A helical minibinder against a tetracycline repressor-like domain

The target was a tetracycline repressor-like C-terminal domain-containing protein from Streptosporangiales. The site was a mostly helical surface, with hydrophobic side chains lying among polar and charged ones and a loop rich in small residues and proline.

Target sequence: MPAIAALRAFFTATMSQLTGNKAMVDLLAAGPPTNADLERCLSHLVRIGQEAVDRSRADRTLAPEVTAHDIAYQLLGLIRIAQLVPDGDPDAVGHQVDLALRGLAAR

The binder had 67 residues and faced the site with two helices.

Starting binder sequence: MNLKDVLELFEVLYEILKKRYKRVIKELKKKNSKNFEEVDPEFKEALEKARKIVEKLEEEYEKEKKQ

Predicted complex (target, then binder):
């Protein structure tokens, strides 16, 4: 599976679960995370991002300047967007997922 | 596919929610409340929904692994 397709599958699956669970998203954002919680979440996402970057070395489906941290930050940003979208509208969140992936994709 | 990656992310999120739930219970005990088991229903519902997501993903991952 190409790196960009694997990221699309991961982002889509993750955001689908979150949009169906607005209360969970709201509670995750309700107070400042501890530094340990933030680091654990970010570390997991960076690992996934690094696997995609490593795969893209061969298939070149990610833009060459994209880092593992860029990928992690895009998903964290999408989680924040899911908080802002009224009723967790899956079409609106899905459009934002698509925009993020276009930004990560090779030209 | 990335089913394991999704499962692991939601396990992390579930643990974060459990920590917040335990903190609420601890604060109620500090105030010597006899109703420390009475927690905001929305918080309890969100924690239960998160647990069900993890269970569903675990089941899907186990099916995929046996193929």
């Amino acid at each position: 599976m190409p790196a960009i397709a694997a990221l699309r599958a991961f982002f889509t699956a993750t955001m689908s679960q979150l949009t169906g669970n607005k209360a969970m998203v709201d509670l995750l954002a309700a107070g400042p995370p501890t530094n340990a919680d933030l680091e654990r979440c970010l570390s997991h996402l960076v690992r996934i991002g690094q696997e995609a970057v490593d795969r893209s070395r061969a298939d070149r489906t990610l833009a060459p300047e994209v880092t593992a941290h860029d990928i992690a930050y895009q998903l964290l940003g999408l989680i924040r967007i899911a908080q802002l979208v009224p009723d967790g509208d899956p079409d609106a969140v899905g459009h934002q997922v698509d925009l993020a992936l276009r930004g990560l994709a090779a030209r | 596919m990335n089913l394991k990656d999704v499962l692991e992310l939601f396990e992390v999120l579930y643990e974060i929610l459990k920590k917040r739930y335990k903190r609420v219970i601890k604060e109620l005990k500090k105030k010597n409340s006899k109703n420390f088991e009475e927690v905001d229903p929305e918080f309890k519902e969100a924690l239960e929904k998160a647990r069900k997501i993890v269970e569903k993903l675990e089941e899907e991952y186990e099916k995929e692994k046996k193929q």

All the complexes described here were computed, and the binding outcomes drawn from them are predictions rather than measurements. Each variant was made by swapping binder residues in the template, meaning the best design up to that point.

N2T changed an asparagine at the start of the binder's first helix that had no consistent partner on the target. Predicted binding was essentially unchanged, and the template was kept. The threonine reached target Ala9, apparently too small a gain to matter.

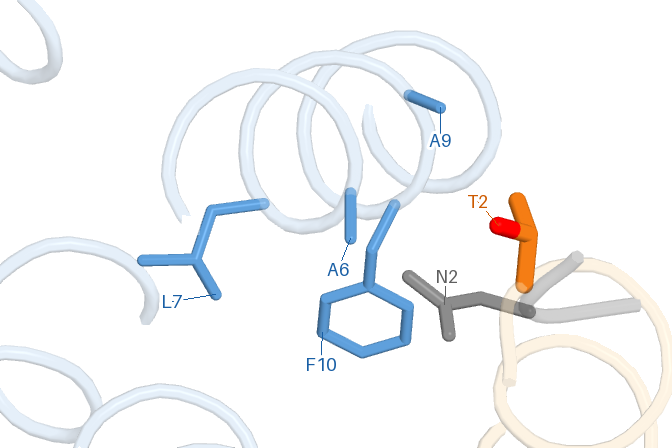
N2T beside target Ala6, Ala9 and Phe10, with the old side chain in gray, the new one in orange and target residues in blue. Here and below, any dashes link polar atoms that lie close in one sampled model; a bond that most other predictions lack is treated as absent in the text.

L13G removed a first-helix leucine that lay against target Met24 and Leu28. The modelled interaction got weaker, and the swap was dropped. The binder could no longer be placed reliably. Glycine probably cost both hydrophobic contact and helix stability.

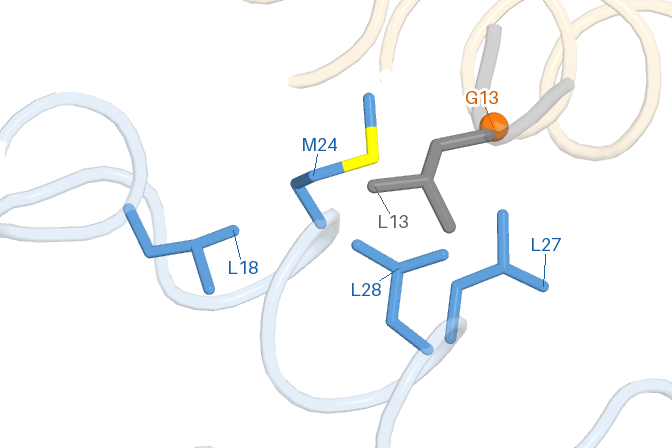
L13G with target Leu18, Met24, Leu27 and Leu28.

K49Y+A50V altered the second helix, where the lysine touched target Asn21 and the alanine target Met24. Expected affinity stayed about level, so neither swap was kept. The tyrosine hydrogen-bonded to the backbone of target Gln17 and covered Gly20, Asn21 and Met24, while the valine stayed on Met24. Why the extra contacts brought no benefit was unclear.

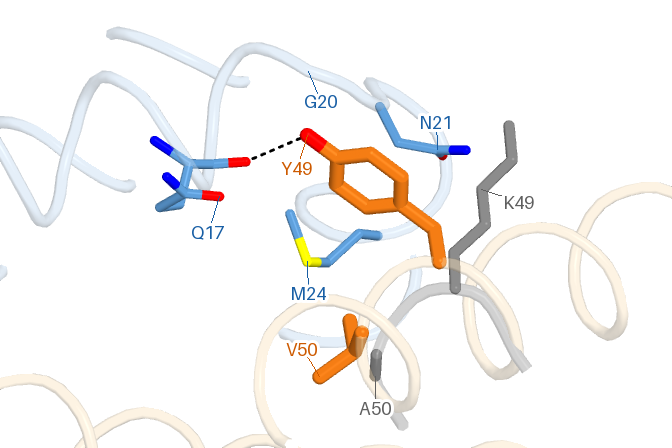
K49Y+A50V with target Gln17, Gly20, Asn21 and Met24.

D5S+I16K+A50Y involved both helices. Binder Asp5 had rested on target Phe10 and Ile48, with a backbone hydrogen bond to His44 and a salt bridge to Arg47. The isoleucine had touched target Asp37, and the alanine Met24. The combination was predicted to diminish binding sharply and was discarded. No dependable arrangement emerged. Losing the salt bridge or crowding a tyrosine into an alanine's space could each have been responsible.

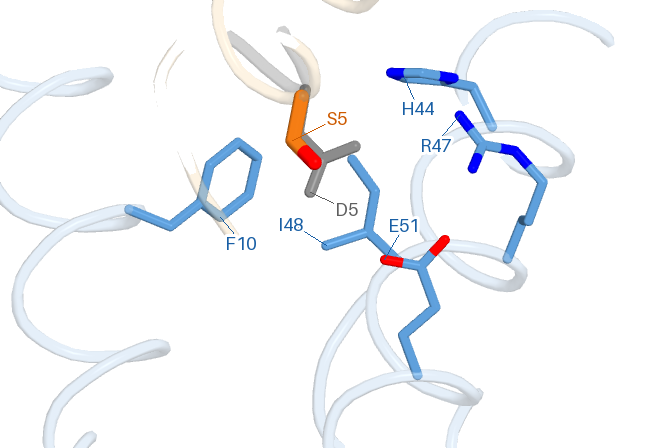
D5S with target Phe10, His44, Arg47, Ile48 and Glu51.

R20M+A50I+K56R replaced a first-helix arginine that hydrogen-bonded to the target backbone at Leu27, Leu28 and Gly31, the alanine on target Met24, and a second-helix lysine that grazed target Gln17. The modelled interaction became much weaker, and the template stood. The binder's position was left uncertain. Methionine cannot donate arginine's side-chain hydrogen bonds, a plausible cause, although the other swaps may have contributed.

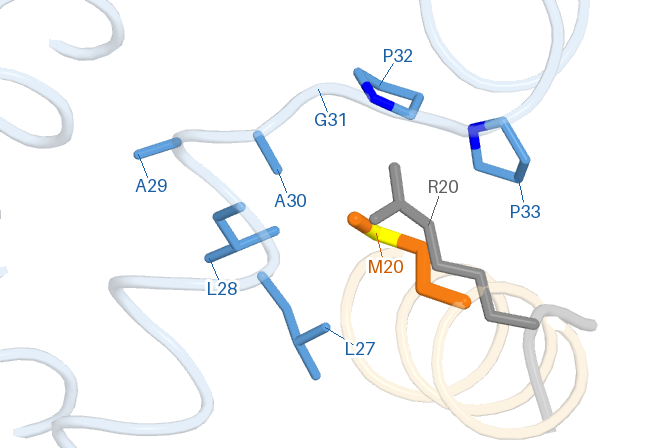
R20M with the target stretch from Leu27 to Pro33.

N2I+N32Y+A50D changed two asparagines without lasting target contacts, in the first helix and the binder's connecting loop, along with the alanine facing target Met24. This variant was expected to reduce affinity greatly and was set aside. It gave no trustworthy complex to inspect, but pressing a charged aspartate against methionine seemed the likeliest problem.

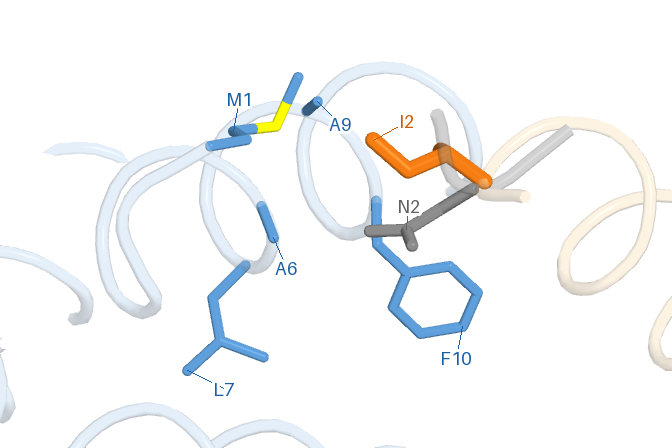
N2I with target Met1, Ala6, Ala9 and Phe10.

D5I+E8V exchanged two first-helix acids, both touching target His44 and salt-bridged to Arg47, for hydrophobic residues. Predicted binding fell steeply, so the acids stayed. The binder found no well-defined position, which suggested that charge pairing with the target arginine had helped locate this helix. Two beta-branched residues may also have destabilized it.

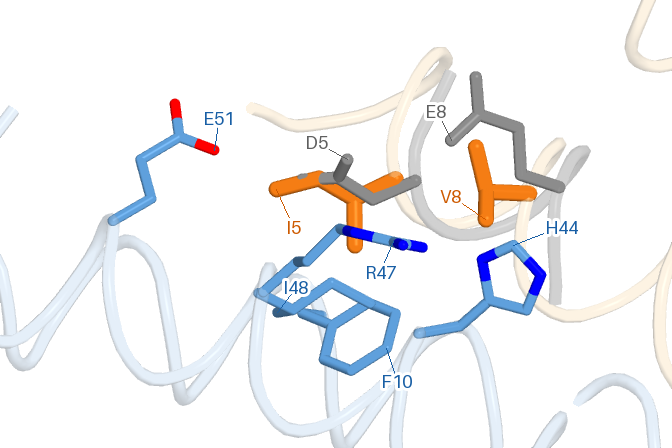
D5I+E8V with target His44, Arg47, Ile48 and Glu51.

N2V+V6W+A50I altered the unengaged asparagine, a first-helix valine on target Phe10 and the alanine on target Met24. The result was a far weaker modelled interaction, and nothing was retained. With no reliable complex, overcrowding by tryptophan or isoleucine could only be suspected.

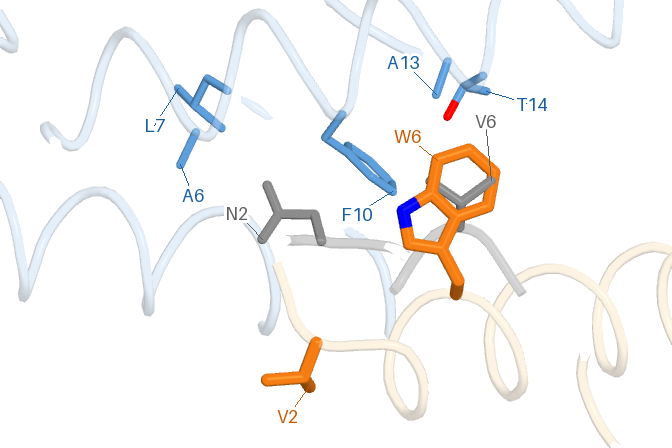
N2V+V6W with target Ala6, Phe10, Ala13 and Thr14.

N2I alone replaced that same asparagine, which had no steady hold on the target. It was predicted to boost binding, and this variant became the template. The isoleucine settled against target Met1, Ala6, Ala9 and Phe10, apparently covering a nonpolar patch that threonine had only reached the edge of. The earlier loss with N2I therefore probably came from its companions.

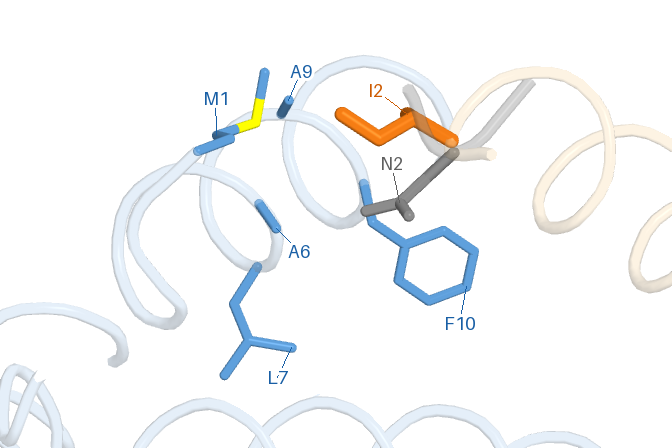
N2I with target Met1, Ala6, Ala9 and Phe10.

V12I+N35D enlarged a first-helix valine lying on target Arg40 and Cys41 and changed a second-helix asparagine outside the interface. The modelled interaction got stronger, and both swaps were carried forward. The isoleucine kept the valine's partners and added target His44, while the aspartate made no steady contact. Better filling by isoleucine was the simplest reading, though the swaps were not tested separately.

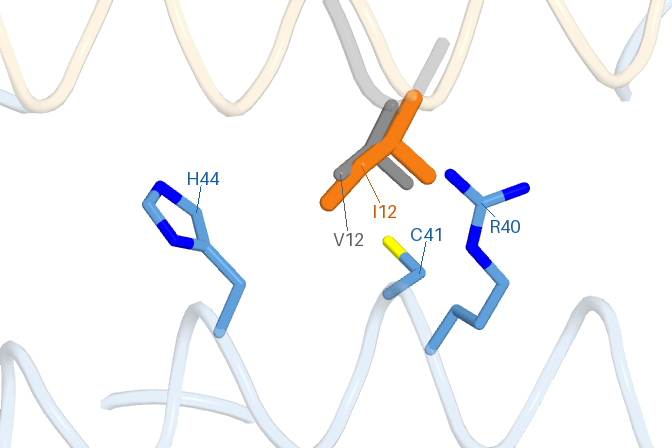
V12I with target Arg40, Cys41 and His44.

L9V shortened a first-helix leucine that reached target Thr14, His44 and Leu45. The swap was expected to reduce affinity and was not adopted. Valine touched only target Phe10, and binder Arg20 lost its grip on target Leu28. The shorter side chain seemed unable to span the gap between the target helices.

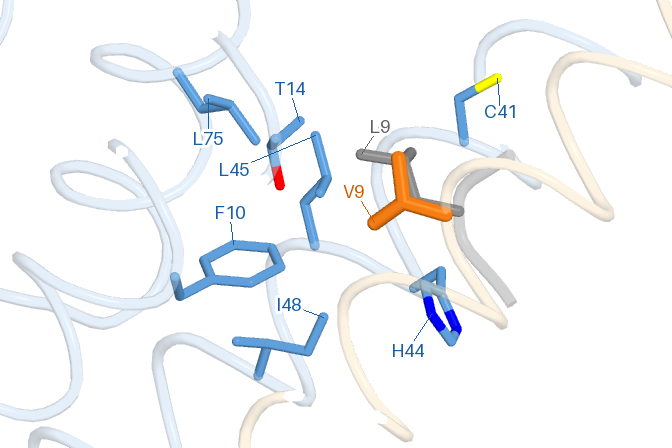
L9V with target Phe10, Thr14, His44 and Leu45.

D5Q+L9A+E42I changed that leucine again, a second-helix glutamate that brushed target Ala23, and the aspartate that contacted target Phe10, His44 and Ile48 near the like-charged Glu51. Predicted binding diminished, leaving the template in place. Glutamine kept the aspartate's contacts and hydrogen-bonded to target Glu51, and isoleucine still only brushed Ala23. Alanine touched target Phe10 but lost Thr14 and Leu45, so shortening binder Leu9 was again the likely cost.

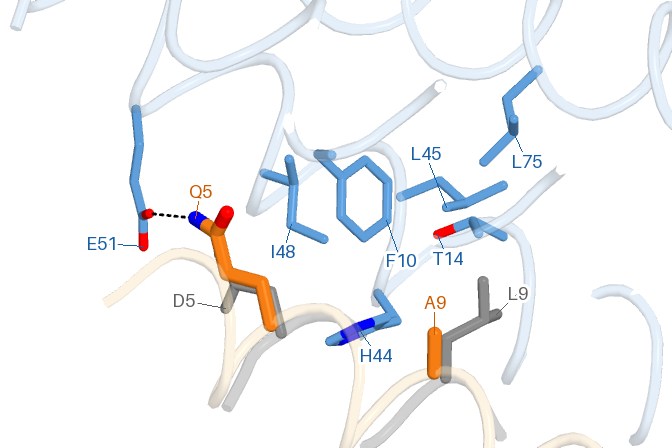
D5Q+L9A with target Phe10, Thr14, His44, Leu45 and Glu51.

L13F+E42I+K49F replaced a leucine that in this template touched only target Leu28, the glutamate near Ala23 and the lysine on Asn21. Together the swaps were expected to enhance affinity, and all entered the template. Binder Phe13 reached target Leu18, Met24, Leu28 and Ile79, while binder Phe49 lay across target Gly20, Asn21 and Met24. The isoleucine remained peripheral, and binder Glu45 gained a hydrogen bond to target Asn21. The rings probably buried more hydrophobic surface, although no single swap could be credited.

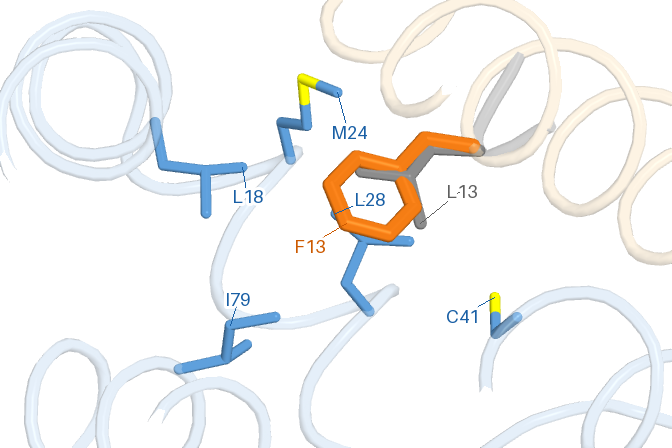
L13F with target Leu18, Met24, Leu28 and Ile79.

F10A+F13I+A46L removed the new ring at binder position 13 and that of binder Phe10, which contacted target Thr14, Gln17, Leu18 and Met24. It also enlarged a second-helix alanine on target Ala23 and Met24. The modelled interaction weakened drastically, and the variant was abandoned. The new alanine only grazed target Leu18, and the isoleucine held only Leu28. The leucine added target Leu27, apparently too little to offset a hollowed-out interface.

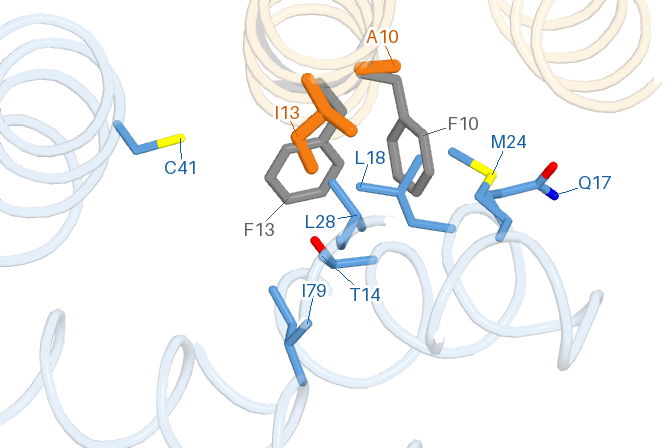
F10A+F13I with target Thr14, Gln17, Leu18, Met24, Leu28 and Ile79.

L9M+F43I+F49Y changed the leucine on target Phe10, Thr14, His44 and Leu45, a second-helix phenylalanine on target Leu27, and the ring over target Gly20, Asn21 and Met24. Predicted affinity hardly moved, and the template was retained. Methionine kept the leucine's partners except target Thr14, isoleucine stayed on Leu27, and tyrosine again bonded to the Gln17 backbone. Unlike valine or alanine, methionine seemed long enough to stand in for leucine.

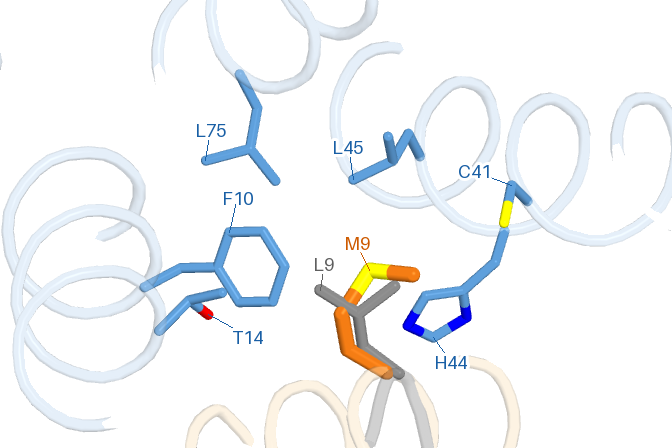
L9M with target Phe10, Thr14, His44 and Leu45.

M1S+F43L+E58R swapped the phenylalanine on target Leu27 and two residues with no regular target partner, the binder's first methionine and a second-helix glutamate. The modelled interaction grew stronger, and this variant became the template. The leucine only skimmed target Leu27, and the other new residues stayed unengaged. Elsewhere, binder Ile16 reached target Leu28, and binder Arg20 leaned on target Leu27 and recovered its hydrogen bond to the Leu28 backbone. However, both first-helix rings lost target Met24, and binder Glu45 lost its bond to target Asn21. A small repositioning may have helped, but the contacts did not clearly explain the gain.

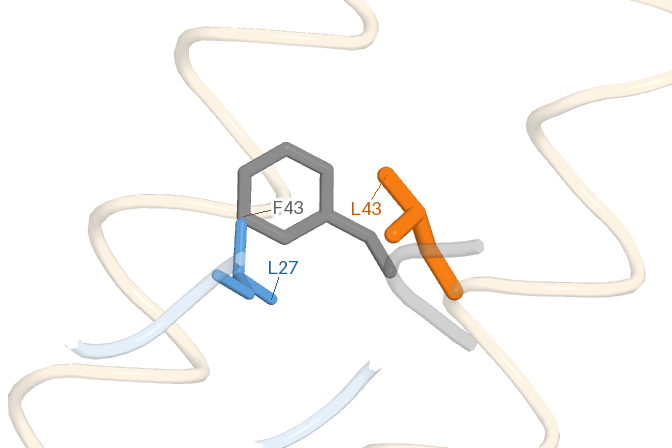
F43L with target Leu27.

That variant was the best overall, with predicted binding far stronger than the starting design's. It carried M1S+N2I+V12I+L13F+N35D+E42I+F43L+K49F+E58R.

Final binder sequence: SILKDVLELFEIFYEILKKRYKRVIKELKKKNSKDFEEVDPILKEALEFARKIVEKLREEYEKEKKQ

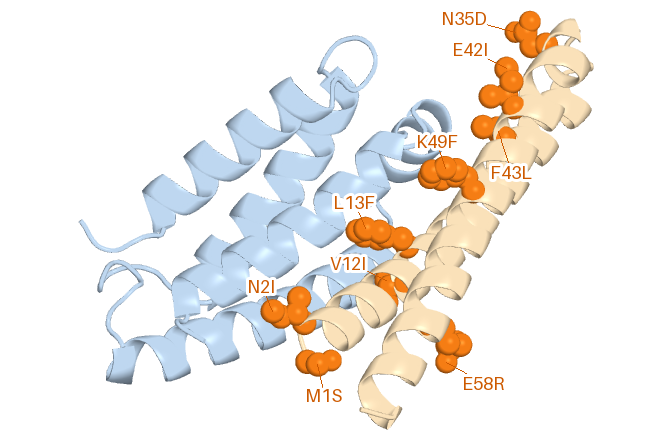
The whole final complex, with the target in pale blue, the binder in pale orange and side chains that differ from the start as orange spheres.

Against this target, the predictions favored a hydrophobic face along the binder's first helix. That meant isoleucine at position 2 for the patch around target Ala9 and Phe10, a long side chain such as leucine or methionine at 9 to reach target Leu45, isoleucine at 12, and aromatic rings at 10 and 13 around target Leu18. Polar anchors flanked this face: acids at binder positions 5 and 8 for target Arg47, and arginine at 20 for the target backbone near Leu27 and Leu28. On the second helix, the best design had a ring at 49 and alanine at 50 over target Met24, though the ring's own benefit was never established.

The predictions most directly disfavored shortening binder Leu9 or putting glycine at 13. Combined swaps also argued against stripping out the first-helix rings or the polar anchors, and possibly against tryptophan at 6. At position 50 valine was tolerated, but every variant with isoleucine, tyrosine or aspartate there was predicted to bind far more weakly, making a small, uncharged side chain the safer choice.